Scientist: A tryptophan lies beside a pair of tyrosines on the helical surface of this bacterial protein, bacteriohemerythrin, and an antibody Fv is modelled against that face.

The target is: MQRGSLKIEWDESLMTGNRIIDLQHKYLIDIINELAEAIEAGTAGSVISKIINLLKYYTLWHFEREEQCMERYKCPMAEQNKSAHGKFIETFESFQEEYRQSGGTEDIAMRMYTELTDWLVKHIKKIDMGIEPCIHSYESSKNGND

The starting design is: VH: EVQLQESGAELMKPGASVKISCKATGYTKSDNEIEWIKQRPGHSLEWIGEIDPDYGVTYYNEKVKGKVTFTADASSNTAYMQLSSLTSEDSAVYYCARSVSSQVYWGQGTTLTVSS VL: DIELTQSPATLSVTPGDSVSLSCRASQSVFFFFHWYQQKSHESPRLLIKYQLFVQSGIPSRFSGSGSGTDFTLSINSVETEDFGVYFCQQFDDLFPTFGGGTKLDIK

Computed backbone of the complex, before any changes:
């Protein structure tokens, strides 16, 4: 895989139509792309580990906000989303531990980057795309006599 | 390479209206919003709001409600900011900015002077 | 609105000095925090994203530390091209806000 092709480009296929969720996804993608750049530059494993930890905290923050949104608007995919988030965090933590035990090899960091980006894109397209339709449906039923 | 070119400096009288443009060149995907930022002399930066140039969806800072209107022409990749009922408080440099591929690009700024 | 308070307002130094610029948020902004540099008559320039990522073309003498409410921009061994105004920015909510700036002047 060419180094310049590792970054995720934001485009319309990733837009959920909800401004807050889309901004959070853009920030998450931005941090993921910084990790890719740091790996390609041969950055020291201790610095890569700090970036991975920031990404974990940012992902957890984003997941919490997304879950709260789905719960507030009683979205039908809310439990599926929460379950998917939990499984991803377990996977992320397993990669983190593997990376630490290896002494910070580039191969493990690259594999984690690849797994994270694949999961994120699929998650957005399958689950998060339901958020804005869900909010609209909830608000229409609540304000149906307007 | 992405470049943002803003319209030239404006000298205006109180009560007038002005329209500032921001043309993006270099990158043809325009999914990211164009943001507008105000900077009065000797002051910090103030976020005015943003527009999605493809769909015309806008968000404004509440402090500028009724003062500012954003429009865009997707075919020319140009965003516009109109300020109405100008006062001396509107004298500032106005920047447009855009995030593209993890980079943040800024226009060169448009100086607006409102004076009697 | 989340208020950012930068200190000091002006910092006069000699090239070669090391400096720390402070930015304090009125409430936690986690890592939704950037630093910008603005030289006279120029547009702002992004220096550090998310308090951690020093941008391409920015010298390694620049670094960020802190999180939550207290943030620091450090410049080790200031060079003449570093003089200008530094702004912090938060974007934890829908409306980004900026600090008042710290002017880094030659002594």
């Amino acid at each position: 895989m060419q180094r310049g092709s590792l970054k995720i480009e934001w485009d319309e296929s990733l837009m959920t139509g909800n401004r807050i969720i889309d901004l959070q996804h853009k920030y998450l993608i931005d941090i993921i792309n910084e990790l890719a750049e740091a790996i390609e530059a041969g950055t020291a494993g201790s610095v890569i580990s700090k970036i991975i930890n920031l990404l974990k905290y940012y992902t957890l923050w984003h997941f919490e906000r997304e879950e709260q949104c789905m719960e507030r608007y009683k979205c039908p995919m809310a439990e599926q989303n929460k379950s998917a988030h939990g499984k991803f965090i377990e996977t992320f933590e397993s990669f983190q531990e593997e990376y630490r035990q290896s002494g910070g090899t580039e191969d493990i960091a690259m594999r984690m980057y690849t797994e994270l980006t694949d999961w994120l894109v699929k998650h957005i397209k399958k689950i998060d795309m339901g958020i804005e339709p869900c909010i609209h449906s909830y608000e229409s039923s609540k304000n149906g006599n307007d | 390479e992405v470049q943002l070119q803003e319209s030239g400096a404006e000298l205006m009288k109180p009560g007038a209206s002005v329209k500032i443009s921001c043309k993006a060149t270099g990158y043809t995907k325009s999914d990211n919003e164009i943001e507008w930022i105000k900077q009065r002399p000797g002051h910090s930066l103030e976020w005015i709001g943003e527009i999605d140039p493809d769909y015309g969806v806008t968000y404004y800072n509440e402090k500028v409600k009724g003062k500012v209107t954003f429009t865009a022409d997707a075919s020319s990749n140009t965003a516009y900011m109109q300020l109405s009922s100008l006062t001396s408080e509107d004298s500032a440099v106005y920047y447009c900015a855009r995030s593209v591929s993890s980079q943040v690009y800024w226009g060169q700024g448009t100086t607006l002077t409102v004076s009697s | 609105d989340i208020e950012l308070t930068q200190s000091p307002a002006t910092l006069s130094v000699t090239p070669g000095d090391s400096v720390s610029l402070s930015c304090r948020a009125s409430q936690s902004v986690f890592f939704f925090f950037h630093w910008y540099q603005q030289k006279s008559h120029e547009s702002p320039r992004l220096l550090i994203k998310y308090q951690l990522f020093v941008q391409s073309g920015i010298p390694s003498r620049f670094s960020g530390s802190g999180s939550g409410t207290d943030f620091t921009l450090s410049i080790n061994s200031v060079e003449t091209e570093d003089f200008g105004v530094y702004f912090c920015q938060q974007f934890d909510d829908l409306f980004p806000t900026f600090g008042g700036g710290t002017k880094l002047d030659i002594k």

Colleague: Every structure and effect here is a computed prediction, unconfirmed by experiment. H: and L: mark the heavy and light chains, numbered sequentially, and unprefixed residues belong to the target. That tryptophan is Trp61. Light-chain aromatics cover it and the nearby hydrophobic residues, while the heavy chain pairs with Arg19 and Lys26.

Scientist: How would you characterise the effect of H:Val57Lys with L:Phe31Met?

Colleague: Favourable: predicted binding improves, and this becomes the working design. In CDR-L1, L:Phe31 rests on Leu54 alone, whereas methionine also reaches Ile31 and Tyr58. A flexible chain may fit between them better than a rigid ring. H:Lys57 only brushes Gly17, though its share of the gain is unknown.

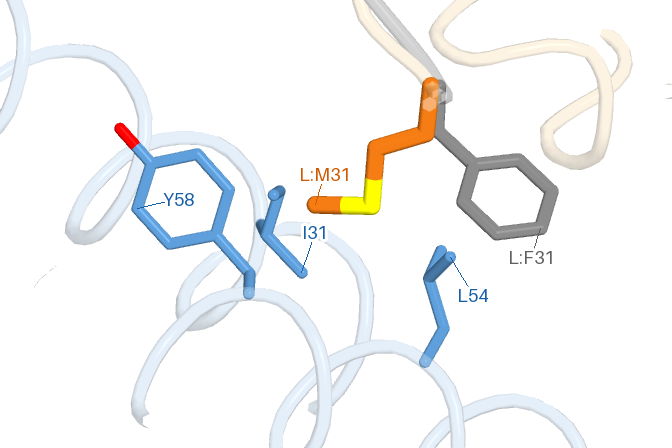
L:Phe31Met beside Ile31, Leu54 and Tyr58, with the old side chain gray, the new one orange and target residues blue. Only one of the repeated predictions is pictured each time, with dashes for its possible hydrogen bonds; some don't hold up in repeat predictions, and the text doesn't count them.

Scientist: What affinity change is expected from L:Phe91Leu with L:Asp92Val?

Colleague: A predicted decrease, so both are dropped. In CDR-L3, leucine keeps the packing on Tyr27 and adds a backbone hydrogen bond, while valine loses the aspartate's faint touch on Trp61. Heavy-chain contacts with Asp11, Glu12 and Asn33 also disappear. Neither mutation can be blamed individually.

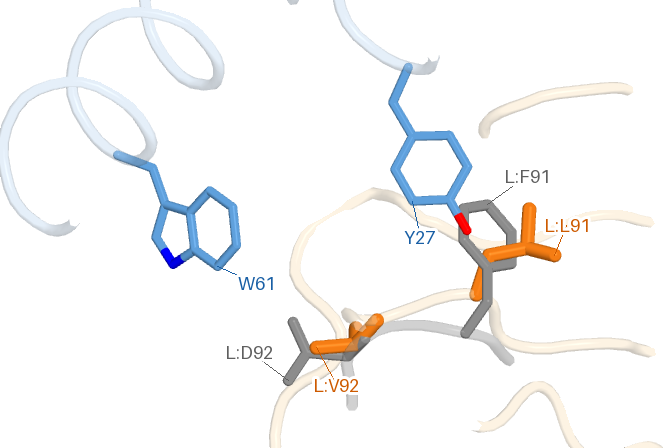
L:Phe91Leu and L:Asp92Val with Tyr27 and Trp61.

Scientist: H:Asp52Tyr and L:Phe53Leu: keep or toss?

Colleague: Keep; modelled binding improves. In CDR-H2, the aspartate grazes Met15, and the tyrosine grazes Trp10 and Lys26. In CDR-L2, leucine retains Glu34 and Leu54 but gives up Ile31 and Ile51. These contacts don't explain the gain, although removing a negative charge near an acidic stretch of the target could help.

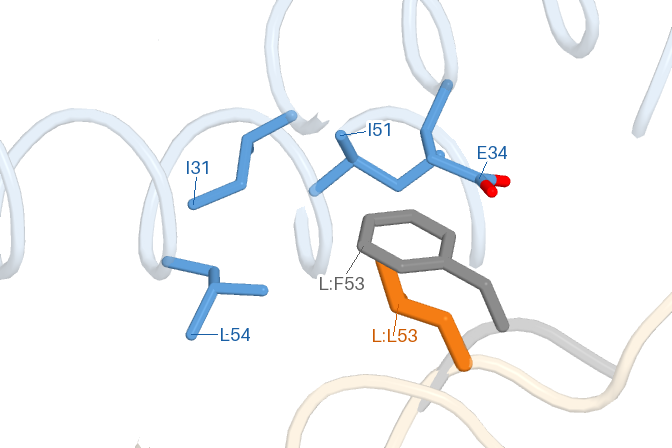
L:Phe53Leu with Ile31, Glu34, Ile51 and Leu54.

Scientist: Up, down or flat for H:Glu50Gln with L:Phe91Leu?

Colleague: Down, in the prediction, so the working design stands. Neutral glutamine replaces a salt bridge to Arg19 with glancing contacts on Arg19 and Leu23. L:Leu91 still lies against Tyr27, and H:Gln103 loses a hydrogen bond to Glu37. The pairing leaves the cause unresolved.

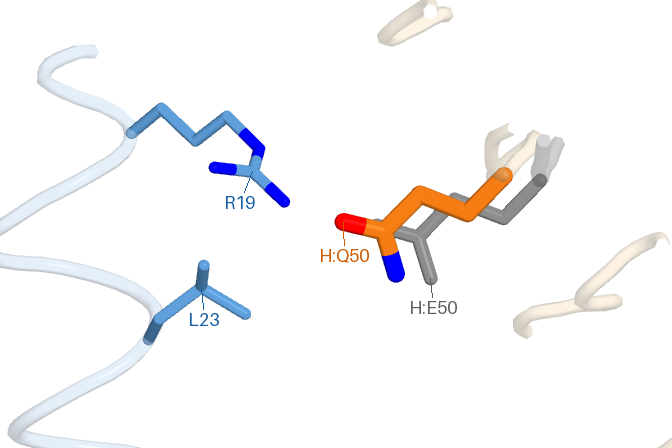
H:Glu50Gln with Arg19 and Leu23.

Scientist: What follows for binding from H:Ser101Leu with L:Asp93Ser?

Colleague: Nothing, as modelled, and neither is adopted. H:Ser101, in CDR-H3, hydrogen-bonds to Lys7 and Glu9. Leucine instead settles against Trp10, Lys26 and Asp30 as the pose shifts, perhaps offsetting the lost bonds. L:Ser93 relinquishes only marginal contacts with Ile20 and Leu23.

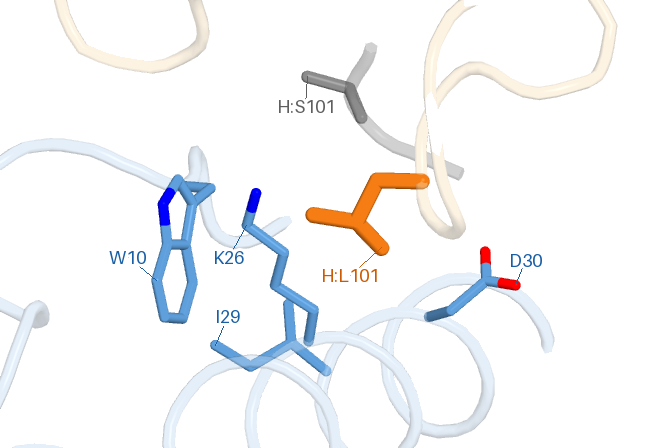
H:Ser101Leu with Trp10, Lys26, Ile29 and Asp30, the old binder overlaid on the new pose.

Scientist: How would you describe the effect of H:Ser102Thr with L:Leu94Val?

Colleague: Favourable: computed binding improves, and both carry forward. H:Ser102 hydrogen-bonds to Asp30, while threonine sits further along that helix, against Asn33 and Glu34, and bonds to Glu37. Its extra methyl plausibly adds packing without sacrificing a hydroxyl. L:Val94 contacts Arg19 where leucine met Ile20. H:Ser101 loses its hydrogen bonds, so there is a trade.

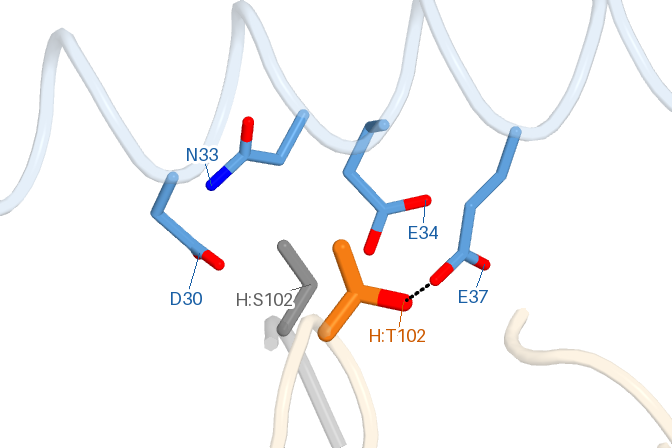
H:Ser102Thr with Asp30, Asn33, Glu34 and Glu37.

Scientist: What should happen to affinity with L:Tyr50Ile and L:Leu53Val?

Colleague: A large predicted decrease, and both are discarded. L:Tyr50 covers Tyr27, Asp30 and Ile31 and hydrogen-bonds to Asp30, while L:Leu53 meets Glu34 and Leu54. The mutant has no reliable placement, so its contacts can't be read. Two shorter, beta-branched side chains may leave this surface poorly filled.

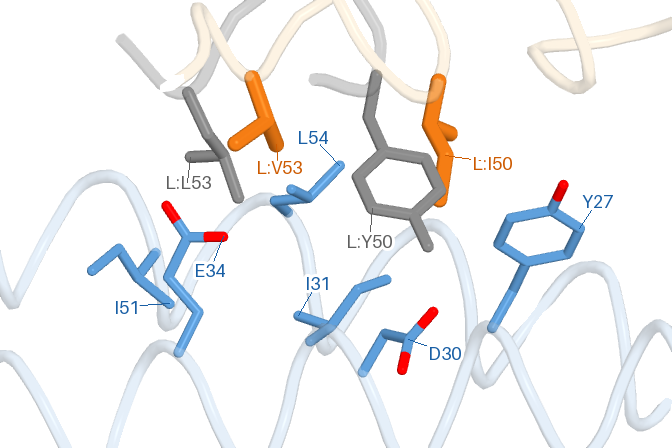
L:Tyr50Ile and L:Leu53Val with Tyr27, Asp30, Ile31, Glu34, Ile51 and Leu54.

Scientist: Would you keep or toss L:Phe32Leu with L:Leu52Ile?

Colleague: Keep; binding is predicted to improve. L:Leu32 holds Tyr27 and Tyr58 but lets go of Trp61, so a ring seems unnecessary here. L:Ile52 turns light touches on Lys50 and Leu54 into real packing, and H:Tyr52 now leans on Trp10. A closer overall fit may be responsible.

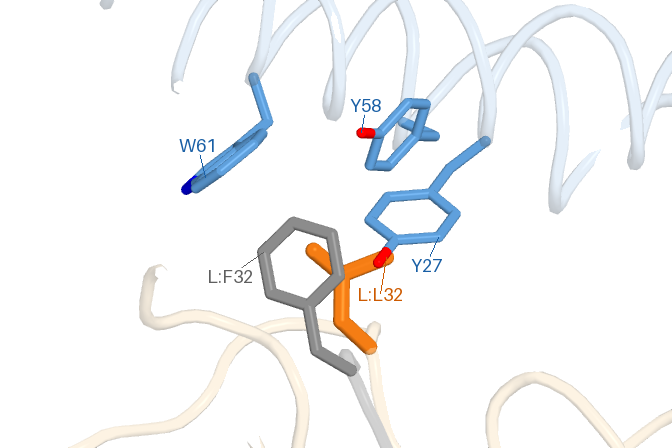
L:Phe32Leu with Tyr27, Tyr58 and Trp61.

Scientist: Does H:Ser101Leu with L:Phe91Leu send binding up, down or flat?

Colleague: Sharply down, as computed, so neither stays. H:Leu101 exchanges a hydrogen bond to Lys7 for packing on Lys26, H:Thr102 loses packing on Glu37, and L:Leu91 remains on Tyr27. Leucine at H:101 was tolerated earlier, so the combination or the changed surroundings may matter. The contacts don't account for such a fall.

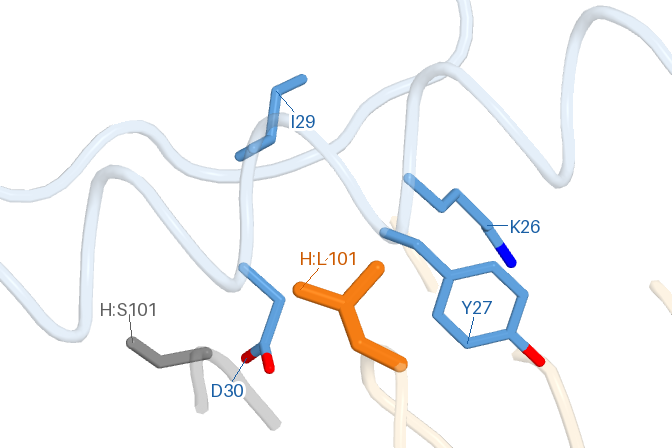
H:Ser101Leu with Lys26, Tyr27, Ile29 and Asp30, the old binder overlaid on the new pose.

Scientist: Can you give a verdict on the consequence of H:Ser30Thr with L:Pro96Phe?

Colleague: None, by prediction, and the working design is unchanged. Neither serine nor threonine at H:30, in CDR-H1, holds a steady contact. L:Phe96 reaches Leu23, which proline doesn't, but that added hydrophobic contact brings no evident benefit.

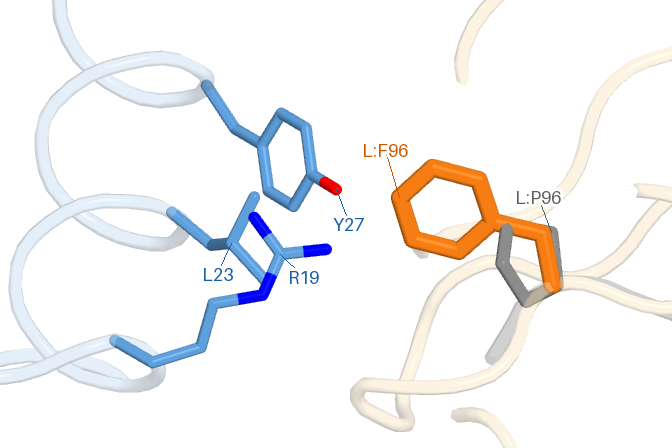
L:Pro96Phe with Arg19, Leu23 and Tyr27.

Scientist: How would you characterise L:Gln55Leu with L:Pro96Phe?

Colleague: Neutral: modelled binding is essentially unaltered, so both are left out. L:55 only skims Glu34, whether glutamine or leucine. The phenylalanine again finds Leu23, and a second flat result suggests that covering it adds little.

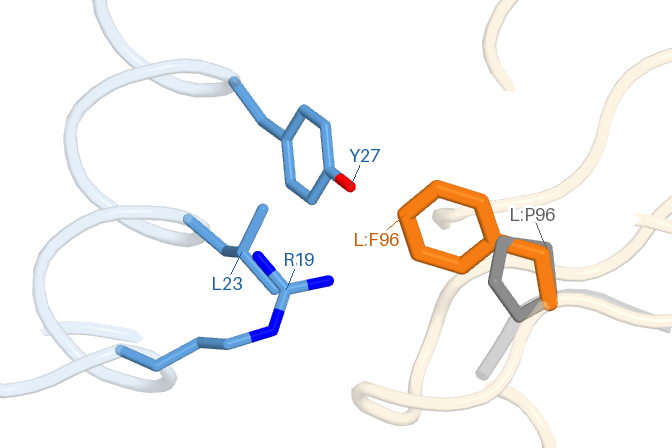
L:Pro96Phe with Arg19, Leu23 and Tyr27.

Scientist: What is the expected affinity change for H:Glu33Gln with H:Ser101Gln?

Colleague: None to speak of in the prediction, and neither is retained. H:Gln33 still rests on Lys26 but cannot form the glutamate's salt bridge. H:Gln101 bonds to and lies against Glu9, where serine bonded to Lys7. CDR-H2 gains contacts with Glu12 and Met15, so gains and losses may cancel.

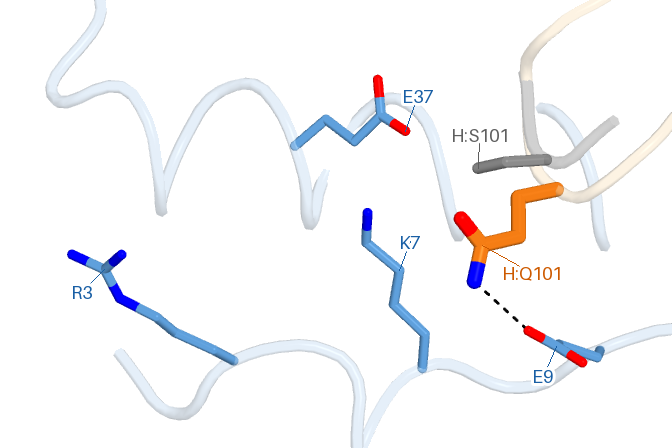
H:Ser101Gln with Arg3, Lys7, Glu9 and Glu37.

Scientist: Keep or toss H:Tyr52Gln with H:Thr102Tyr?

Colleague: Toss; predicted binding worsens greatly. Glutamine abandons the ring's packing on Trp10 and scarcely reaches Met15. H:Tyr102 lands on Lys26 and Asp30, forfeiting threonine's hold on Asn33, Glu34 and Glu37, and the pose moves. The site may lose a useful ring at one position while gaining too much bulk at the other.

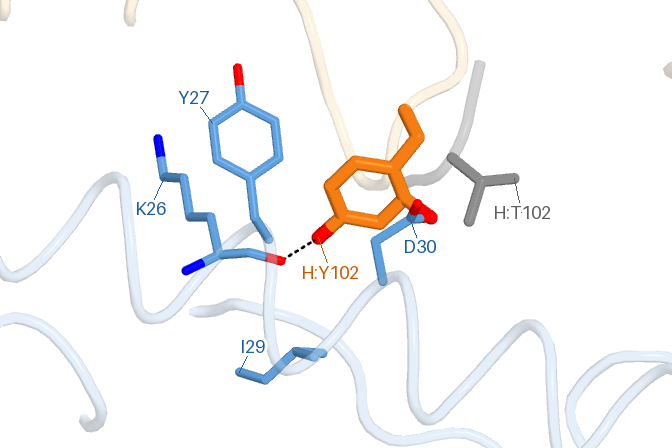
H:Thr102Tyr with Lys26, Tyr27, Ile29 and Asp30, the old binder overlaid on the new pose.

Scientist: Is it up, down or flat with H:Glu50Leu and H:Tyr59Asn?

Colleague: Down, computationally, so both go. These CDR-H2 positions share Arg19. Leucine loses the salt bridge and makes no stable contact, while asparagine still meets the arginine but offers less surface than tyrosine. Altering both partners at once may be the problem.

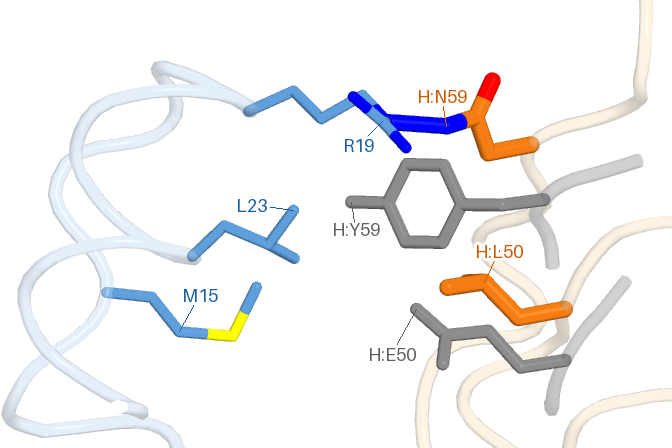
H:Tyr59Asn and H:Glu50Leu with Met15, Arg19 and Leu23.

Scientist: A verdict on H:Ser30Thr, H:Tyr55Ser and L:Phe91Leu together?

Colleague: Improvement, as predicted, and all three join the working design. H:Tyr55 lies on Glu12 and Met15, whereas serine bonds to Glu12 through both backbone and side chain. H:Tyr52 takes over that packing and hydrogen-bonds to Trp10, perhaps because its smaller neighbour makes room. H:Thr30 has no steady contact. L:Leu91 stays on Tyr27, and its presence here cautions against blaming it alone for earlier declines.

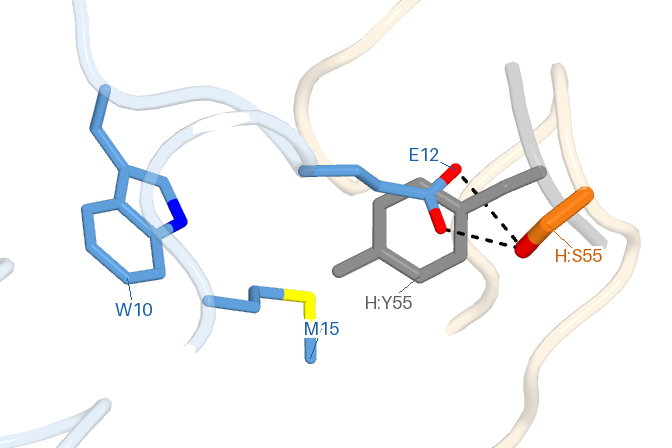
H:Tyr55Ser with Trp10, Glu12 and Met15.

Scientist: What is the effect of H:Tyr52Glu, H:Tyr59Trp and L:Leu32Ile?

Colleague: Unfavourable: modelled binding suffers, and none is kept. Glutamate loses the tyrosine's contacts with Trp10 and Glu12, only grazes Met15, and brings negative charge toward an acidic patch. H:Ser55 also loses its side-chain bond to Glu12. H:Trp59 and L:Ile32 preserve their predecessors' partners, making H:Glu52 the likeliest cause, though it isn't isolated.

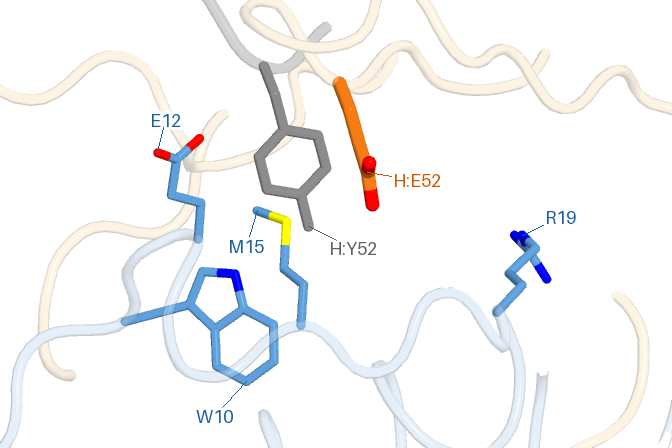
H:Tyr52Glu with Trp10, Glu12, Met15 and Arg19.

Scientist: What affinity change do you expect from H:Glu50Ser with L:Tyr50Phe?

Colleague: Hardly any is predicted, so the working design remains. Serine gives up the Arg19 salt bridge. Phenylalanine loses the hydrogen bond to Asp30 but packs against it, still covering Ile31 and Leu54. Neither polar interaction looks indispensable, and the ring at L:50 may matter more than its hydroxyl.

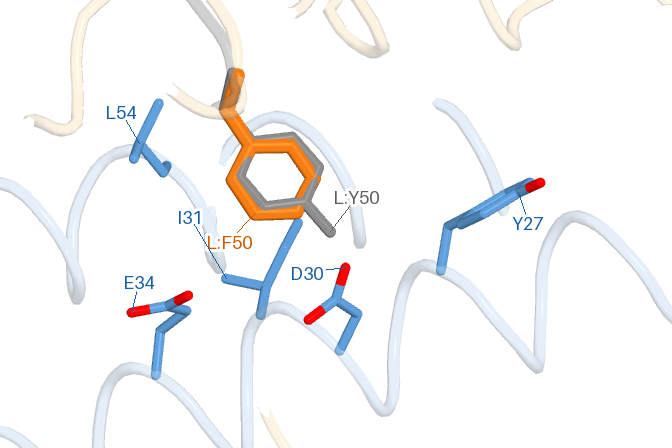
L:Tyr50Phe with Tyr27, Asp30, Ile31, Glu34 and Leu54.

Scientist: Which design comes out best overall?

Colleague: The one completed by H:Ser30Thr, H:Tyr55Ser and L:Phe91Leu. It has a confidently modelled interface and is predicted to bind far better than the start.

Its sequence is: VH: EVQLQESGAELMKPGASVKISCKATGYTKTDNEIEWIKQRPGHSLEWIGEIYPDSGKTYYNEKVKGKVTFTADASSNTAYMQLSSLTSEDSAVYYCARSVSTQVYWGQGTTLTVSS VL: DIELTQSPATLSVTPGDSVSLSCRASQSVFMLFHWYQQKSHESPRLLIKYQILVQSGIPSRFSGSGSGTDFTLSINSVETEDFGVYFCQQLDDVFPTFGGGTKLDIK

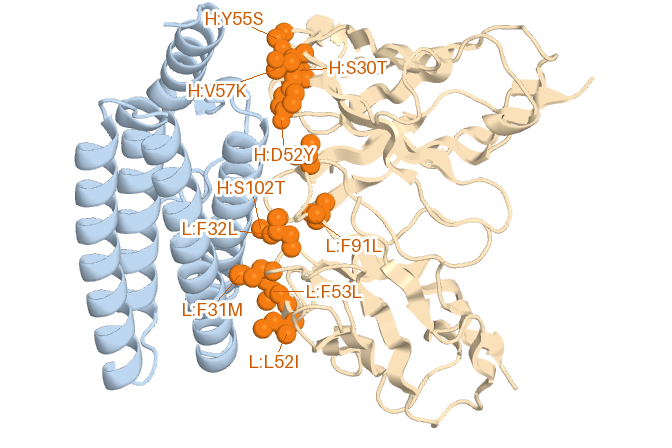
The whole final complex, with the target pale blue, the binder pale orange and side chains differing from the start as orange spheres.

Scientist: So what does this target want from a binder?

Colleague: The predictions favour hydrophobic cover over Tyr27, Ile31, Leu54, Tyr57, Tyr58 and Trp61. Rings at L:30 and L:50 provide it alongside methionine at L:31, leucines at L:32, L:53 and L:91, and isoleucine at L:52. Around Trp10, Glu12 and Met15, they favour tyrosine at H:52 beside a small hydrogen-bonding residue at H:55. Threonine suits H:102, against Asn33 and Glu34.

The best design also keeps salt bridges from L:Lys49 to Asp30 and Glu34, H:Lys29 to Asp11, H:Glu33 to Lys26 and H:Glu50 to Arg19, though the last two can be lost without a net predicted cost.

The predictions argue against acidic residues or glutamine at H:52, bulk at H:102, shrinking L:50 and L:53 together, and stripping both partners from Arg19. Because every mutant combines changes, these preferences remain inferences.